# Minibinder mutations against the NudC Nudix hydrolase domain

The target was the Nudix hydrolase domain of the NAD-capped RNA hydrolase NudC from Vibrio atlanticus.

Target sequence: PRIFPCIIVAVRNDNKILLAQHPRHKTGMYTVIAGFLEVGETLEQCVAREVKEETGIDVSNIRYFGSQPWAFPSSMMMAFLADYAGGTLKPDYSELSDAQWFDVTSLPDVAPVGTIARQLIENT

Starting minibinder: NNHRSKVSKEMREILSFMIYMNIMFVKKVIKRILKNGGKPSKEDREMLEMLFRSIARLKALRDQ

Modelled complex:
């Protein structure tokens, strides 16, 4: 079967984490940034590209956290941590309804326990 | 869900999140197609087919 690699990344800026919200989510859930690997890039380049495209944020210190094969059967989610390295938050409203830095002690509604997205949030 | 469900509330939440992520990926592929003139490549079509299949299977698992 064909697997399409994708990334999911938690970006930290001190005590804050970058989270985004998509328009069709009724609860207003925020999650970490995700996207598909494109031709000609490494996974780390994909992380940087997706974060920059969706939020305007530059990242550094991109490091592998783990993977989740639950994206069945079409993708493998490869999870990363990254640090804020510059840029001003400018959400891409063609994809997102919002993106914000959230204090890790005052998180909005986020991914459920048991998901790699939640593990990323808990380990940033 | 009814009391005969074989899937826990926690697992249903996880499956619902996975469905949400797959739908988000569908939207990303569609946006790429539109940016490239509205004609899906072979890769685009394959990705969409696999994502829809994934969504259908995840829903079946959640709803069993």
């Amino acid at each position: 079967p064909r697997i399409f690699p994708c990334i999911i990344v938690a970006v930290r800026n001190d005590n804050k984490i970058l989270l985004a919200q998509h328009p069709r989510h009724k609860t207003g859930m925020y999650t970490v940034i995700a996207g598909f690997l494109e031709v000609g890039e490494t996974l780390e380049q994909c992380v940087a590209r997706e974060v920059k495209e969706e939020t305007g944020i530059d990242v550094s210190n991109i490091r592998y956290f783990g993977s989740q094969p639950w994206a069945f059967p079409s993708s493998m989610m490869m999870a990363f941590l990254a640090d804020y390295a510059g840029g001003t938050l400018k959400p891409d409203y063609s994809e997102l309804s919002d993106a914000q830095w959230f204090d890790v002690t005052s998180l909005p509604d986020v991914a459920p326990v048991g998901t790699i997205a939640r593990q990323l949030i808990e380990n940033t | 869900n009814n009391h005969r469900s074989k899937v826990s509330k926690e697992m249903r939440e996880i499956l619902s999140f996975m469905i949400y992520m797959n739908i988000m990926f569908v939207k990303k592929v569609i946006k790429r197609i539109l940016k490239n003139g509205g004609k899906p490549s072979k890769e685009d079509r394959e990705m969409l087919e696999m994502l829809f299949r994934s969504i259908a299977r995840l829903k079946a698992l959640r709803d069993q």

Nothing here was measured, and all structures and binding outcomes are computational predictions.

Mutant 1. Scoring F17Y with M18K suggested better predicted binding than the starting design. On the binder's first helix, Y17 kept the phenylalanine's contacts with target M29, A111, P112, T115 and A117, reached W70 and hydrogen-bonded to T31. Binder K18 lay against target W70, as methionine had, and added a hydrogen bond to its backbone. Either mutation could have supplied the gain, and the pair became the current lead.

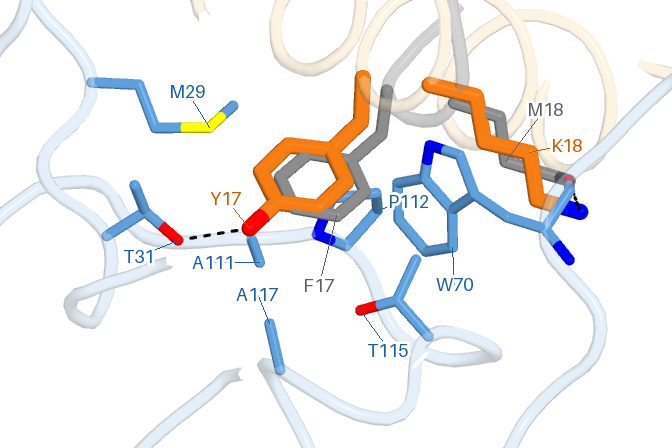
F17Y and M18K near target T31, W70 and P112, with old side chains in gray, new ones in orange and target residues in blue. Only one of the repeated predictions is pictured each time, with dashes for its possible hydrogen bonds; the description keeps to bonds found in a majority of the models.

Mutant 2. K27E, E43W and E46D versus the current lead: predicted binding was weaker. Binder E27 turned a like-charge pairing with target R24 into a salt bridge and hydrogen-bonded to H22. On the second helix, W43 traded a salt bridge with target R2 for contact with F36, while D46 kept its own bridge to R2. These mostly reasonable contacts did not explain the decline, and the mutations were dropped.

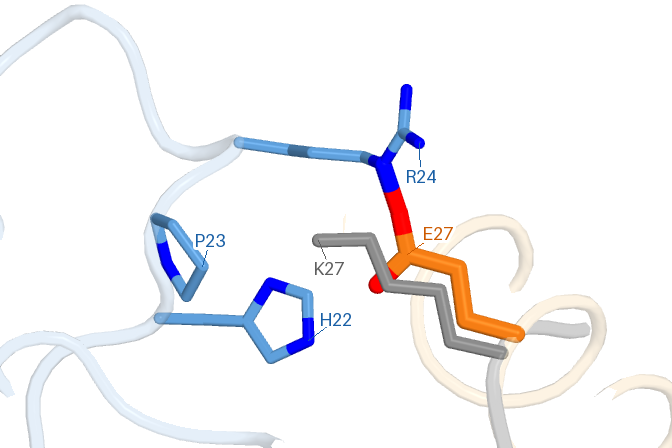
K27E beside target H22, P23 and R24.

Mutant 3. In silico, the affinity of the E13A, S54T and R57V mutant was on par with the current lead. Binder A13 settled against target P112, and T54 kept serine's hydrogen bond to the target F72 backbone while adding contact with A71. The shorter V57 largely lost arginine's contact with target F72. Small gains and losses may have cancelled, and the lead stood.

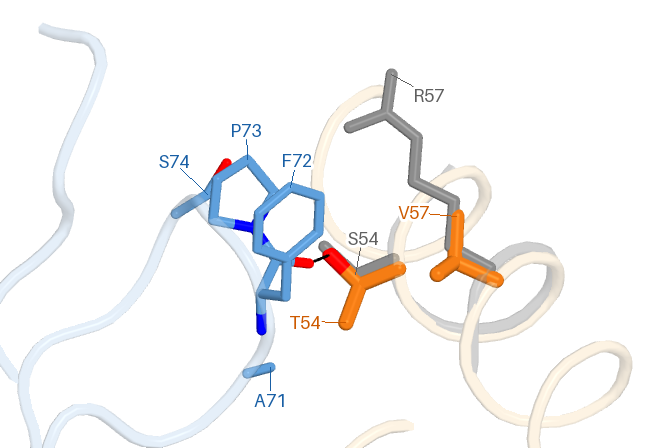
S54T and R57V along target A71, F72, P73 and S74.

Mutant 4. For N22Y, E43Y and M47L, the computed binding call was an improvement on the current lead. Binder N22 had hydrogen-bonded to target W70, whereas Y22 rested against W70, A71 and S75 and hydrogen-bonded to S75. Binder Y43 gave up the salt bridge to target R2 for contact with F4 and V39 and a hydrogen bond to the L37 backbone. L47 kept methionine's contacts with target F4 and F36. The tyrosines plausibly helped by covering nonpolar surface while satisfying their hydroxyls, though neither was tested alone. All three mutations were carried forward.

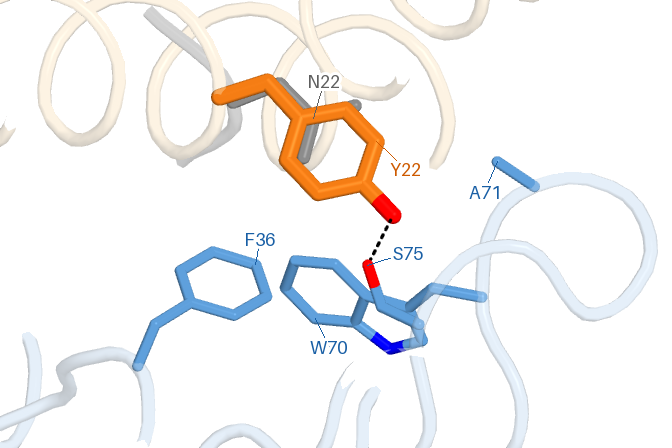
N22Y among target F36, W70, A71 and S75.

Mutant 5. Under L47Y, M50H and L51Y, the interface was predicted to become neither stronger nor weaker. Binder Y47 kept target F4 and F36 and added a hydrogen bond to the L37 backbone. H50 exchanged target F36 for P73 and a hydrogen bond to S75, while binder Y51 stayed against F36. The new bonds may only have repaid the cost of taking polar groups out of water. The current lead was kept.

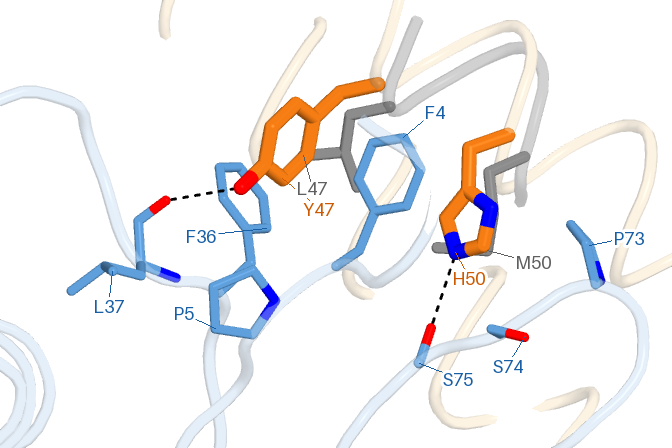
M50H and L47Y near target F4, F36, L37 and S75.

Mutant 6. Scoring Y17F, Y20A and S54D suggested slightly better predicted binding than the current lead. Binder F17 lost the hydrogen bond to target T31 but kept its neighbours and gained H25, which it also bonded through its own backbone. A20 gave up tyrosine's contacts with target H22 and M29 and sat against R24 and H25. D54 retained a hydrogen bond to target S74 and added contact with A71 and F72. The small alanine may have let the helix fit better against the target's H25 loop, but its effect was not isolated. This mutant became the current lead.

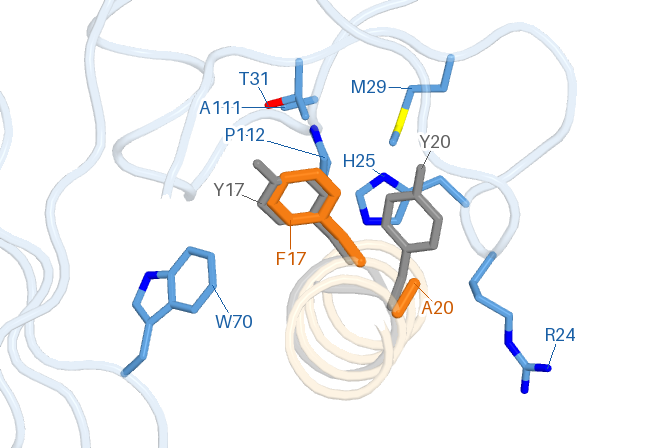
Y17F and Y20A near target R24, H25, M29 and T31.

Mutant 7. F17Y, F25L and E46D versus the current lead: modelled binding was equivalent. Binder Y17 regained the hydrogen bond to target T31. L25 kept target C6 and F36 while swapping A34 for G35, and binder D46 formed a salt bridge with target R2. The added polar contacts were perhaps worth little, or were offset by losing the ring at binder position 25. None of the mutations was retained.

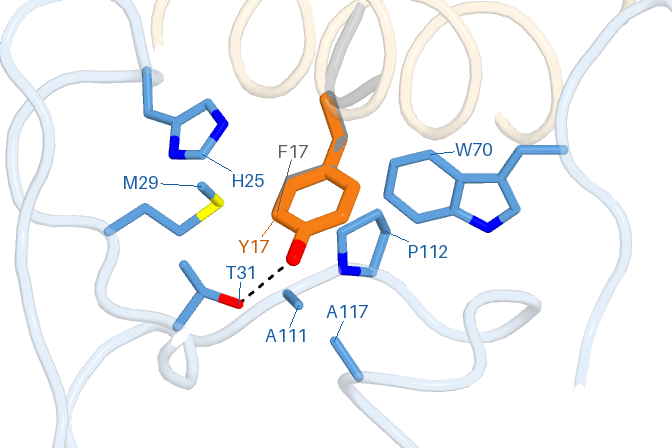
F17Y among target H25, M29, T31, W70 and P112.

Mutant 8. In silico, the E10A, K31R and E46D mutant matched the affinity of the current lead. Binder K31 had formed salt bridges with target D92 and E95. R31 kept only the E95 bridge and hydrogen-bonded to the target S94 backbone. Binder position 10 stayed off the interface and D46 only grazed it, so there was little to gain there. The lead was unchanged.

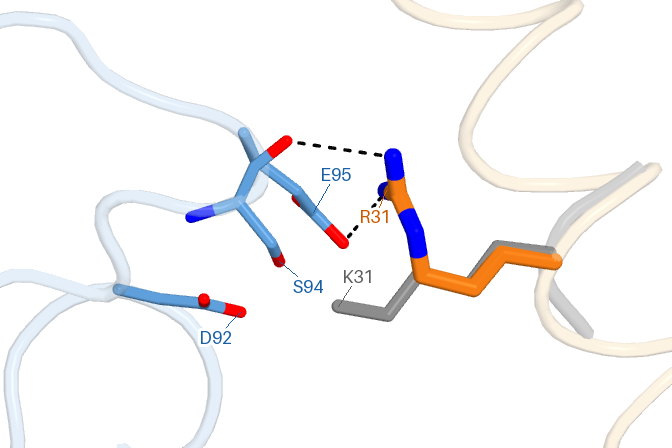
K31R beside target D92, S94 and E95.

Mutant 9. For D44Q and D54S, the predicted binding call was no change from the current lead. Binder position 44 made no lasting target contact with either side chain. S54 lost aspartate's hydrogen bond to target S74 and most of its contact with A71 and F72, which suggested that these interactions were dispensable. Neither mutation was adopted.

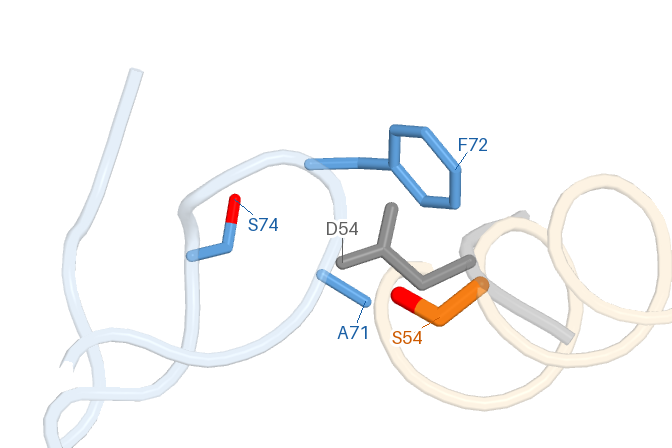
D54S near target A71, F72 and S74.

Mutant 10. Under K28Y, L47F and M50F, the interface was predicted to become far weaker. Binder K28 had formed salt bridges with target E50, E54 and E95, while binder L47 and M50 had covered target F4 and F36. The mutant could not be placed reliably, so its contacts were unknown. Removing the positive charge from that acidic cluster was a likely cause, although crowding by the new phenylalanines was also possible. The current lead stayed.

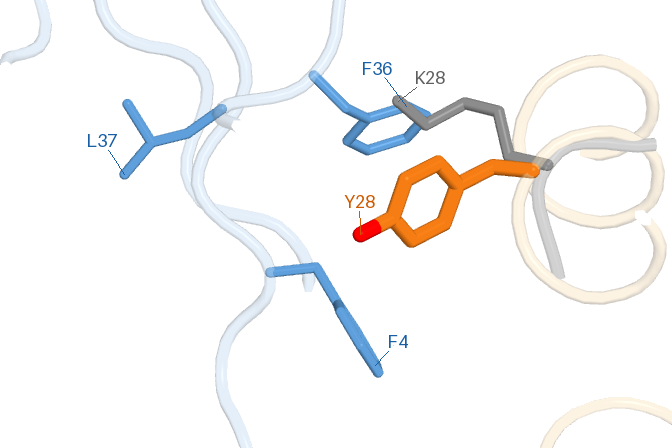
K28Y, with the old binder laid onto the new pose, and target F4, F36 and L37.

Mutant 11. Scoring K27R, K31R and E46D suggested unchanged predicted binding. Binder K27 had sat near the like charge of target R24, whereas R27 only brushed P23, S94 and E95 on the target. R31 again lost the bridge to target D92, and D46 gained one to target R2. These charge interactions may have balanced, and the current lead was retained.

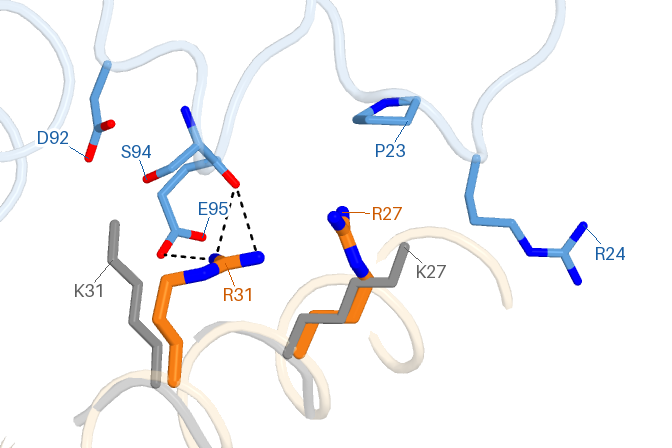
K31R and K27R near target R24, D92, S94 and E95.

Mutant 12. V7P, R32K and L61E versus the current lead: computed binding was equivalent. Binder loop position 7 stayed clear of the target, and E61 made only glancing contact with target F72. K32 lost arginine's salt bridge with target E38, which therefore seemed to contribute little. The mutations were left out.

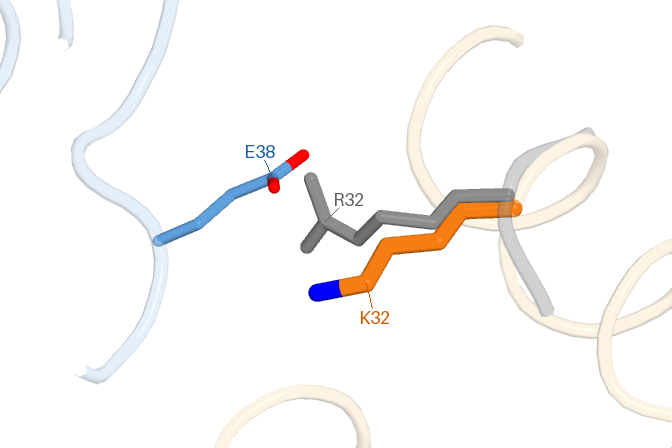
R32K beside target E38.

Mutant 13. In silico, the affinity of the F17H, A20H and F25W mutant declined relative to the current lead. Binder H17 retained only target H25 and P112 from phenylalanine's broad pocket. H20 kept target H25 but lost R24, while the larger W25 reached on to target W70 and M77. Poorer filling of the pocket by a polar ring at position 17 probably outweighed that extra reach. The mutant was set aside.

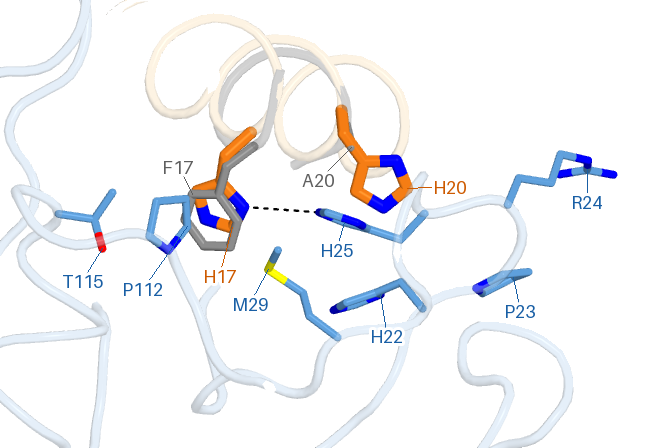
F17H and A20H near target R24, H25, M29 and P112.

Mutant 14. For F17G, Y22W and D54I, the modelled binding call was much weaker than the current lead. Glycine emptied the pocket that binder F17 had filled. W22 lost target W70, A71 and S75 and met F36 and P73 instead, and I54 also moved onto target P73. The whole binder shifted, with its I14 leaving target P112, G114 and T115. Loss of the F17 anchor was a plausible trigger, though the other mutations could have contributed. None was kept.

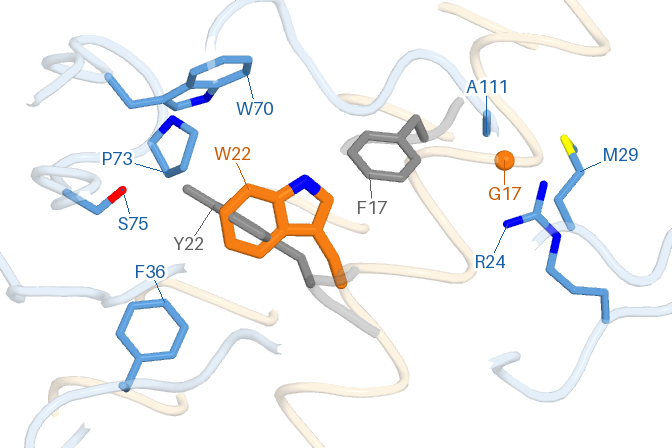
F17G and Y22W with target M29, F36, W70, P73 and S75.

Mutant 15. Under A20Y, Y22D and D54S, the interface was predicted to weaken. Binder Y20 regained its hydrogen bond to the target H22 backbone, but binder F17 lost contact with target H25. D22 hydrogen-bonded to target W70 without tyrosine's packing, and S54 scarcely reached target F72. Since D54S had been tolerated in mutant 9, positions 20 and 22 were the likelier causes. The current lead remained.

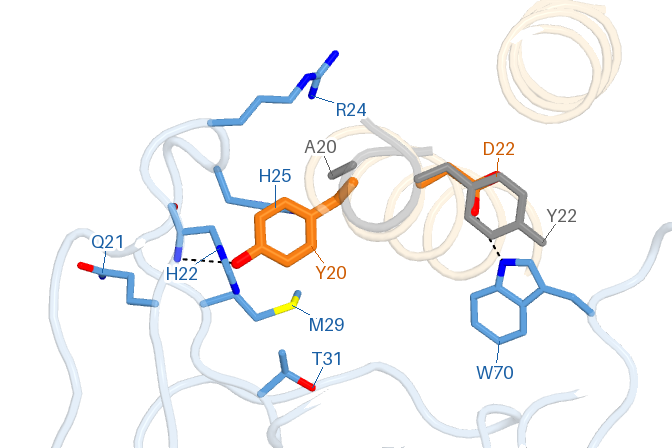
A20Y and Y22D near target H22, H25, M29 and W70.

Mutant 16. Scoring M24L, F25L and E46M suggested poorer predicted binding than the current lead. Binder L24 still touched target H22, L25 sat as in mutant 7, and M46 lay against target R2 without a charge to pair with it. Binder F17 and A20 both lost contact with target H25. F25L had been tolerated in other company, which pointed tentatively to M24L or E46M. The mutations were discarded.

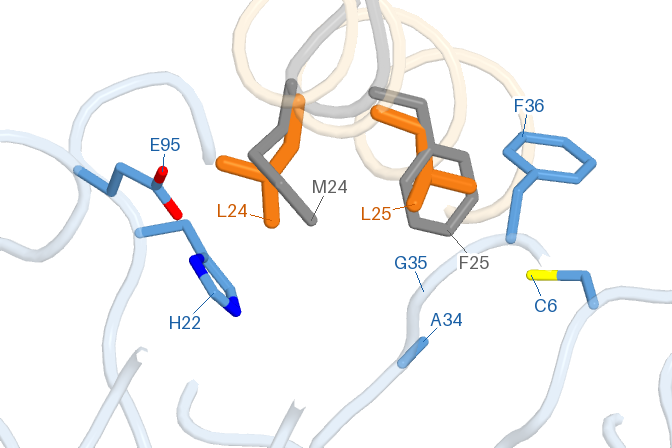
F25L and M24L near target C6, H22, G35 and F36.

The best design overall was mutant 6, predicted to bind far better than the start, with a confidently modelled interface. It carried M18K, Y20A, N22Y, E43Y, M47L and S54D, with position 17 back at phenylalanine.

Final sequence: NNHRSKVSKEMREILSFKIAMYIMFVKKVIKRILKNGGKPSKYDRELLEMLFRDIARLKALRDQ

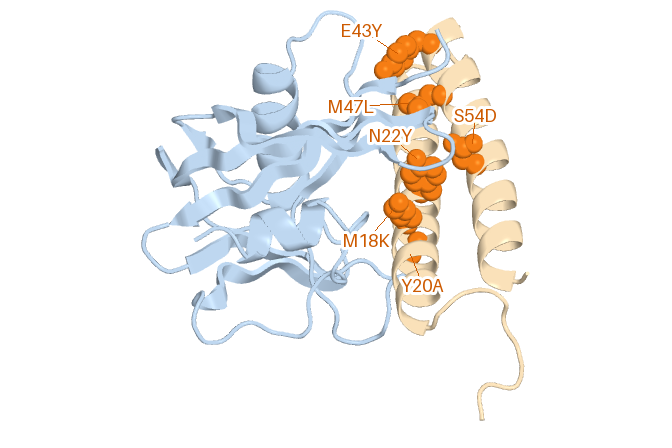
The final complex, with the target in pale blue, the binder in pale orange and side chains that differ from the start as orange spheres.

On the binder's first helix, the predictions favored phenylalanine or tyrosine at 17 to fill the pocket lined by target M29, W70, A111 and P112. They also favored binder K18 and Y22 against target W70 and, tentatively, a small residue at 20 beside target H25. The better designs kept a hydrophobic residue at 25 against target C6 and F36, and lysine at 28 facing target E50, E54 and E95. Either lysine or arginine served at binder position 31.

On the second helix, the predictions favored tyrosine at 43, with nonpolar residues at 47, 50 and 51 sufficient to cover target F4 and F36. Binder positions 32 and 54 tolerated modest changes, and extra polar contacts brought no reliable gain. The changes to avoid, each seen only alongside other mutations, were glycine or histidine at 17, aspartate or tryptophan at 22, and loss of the positive charge at 28.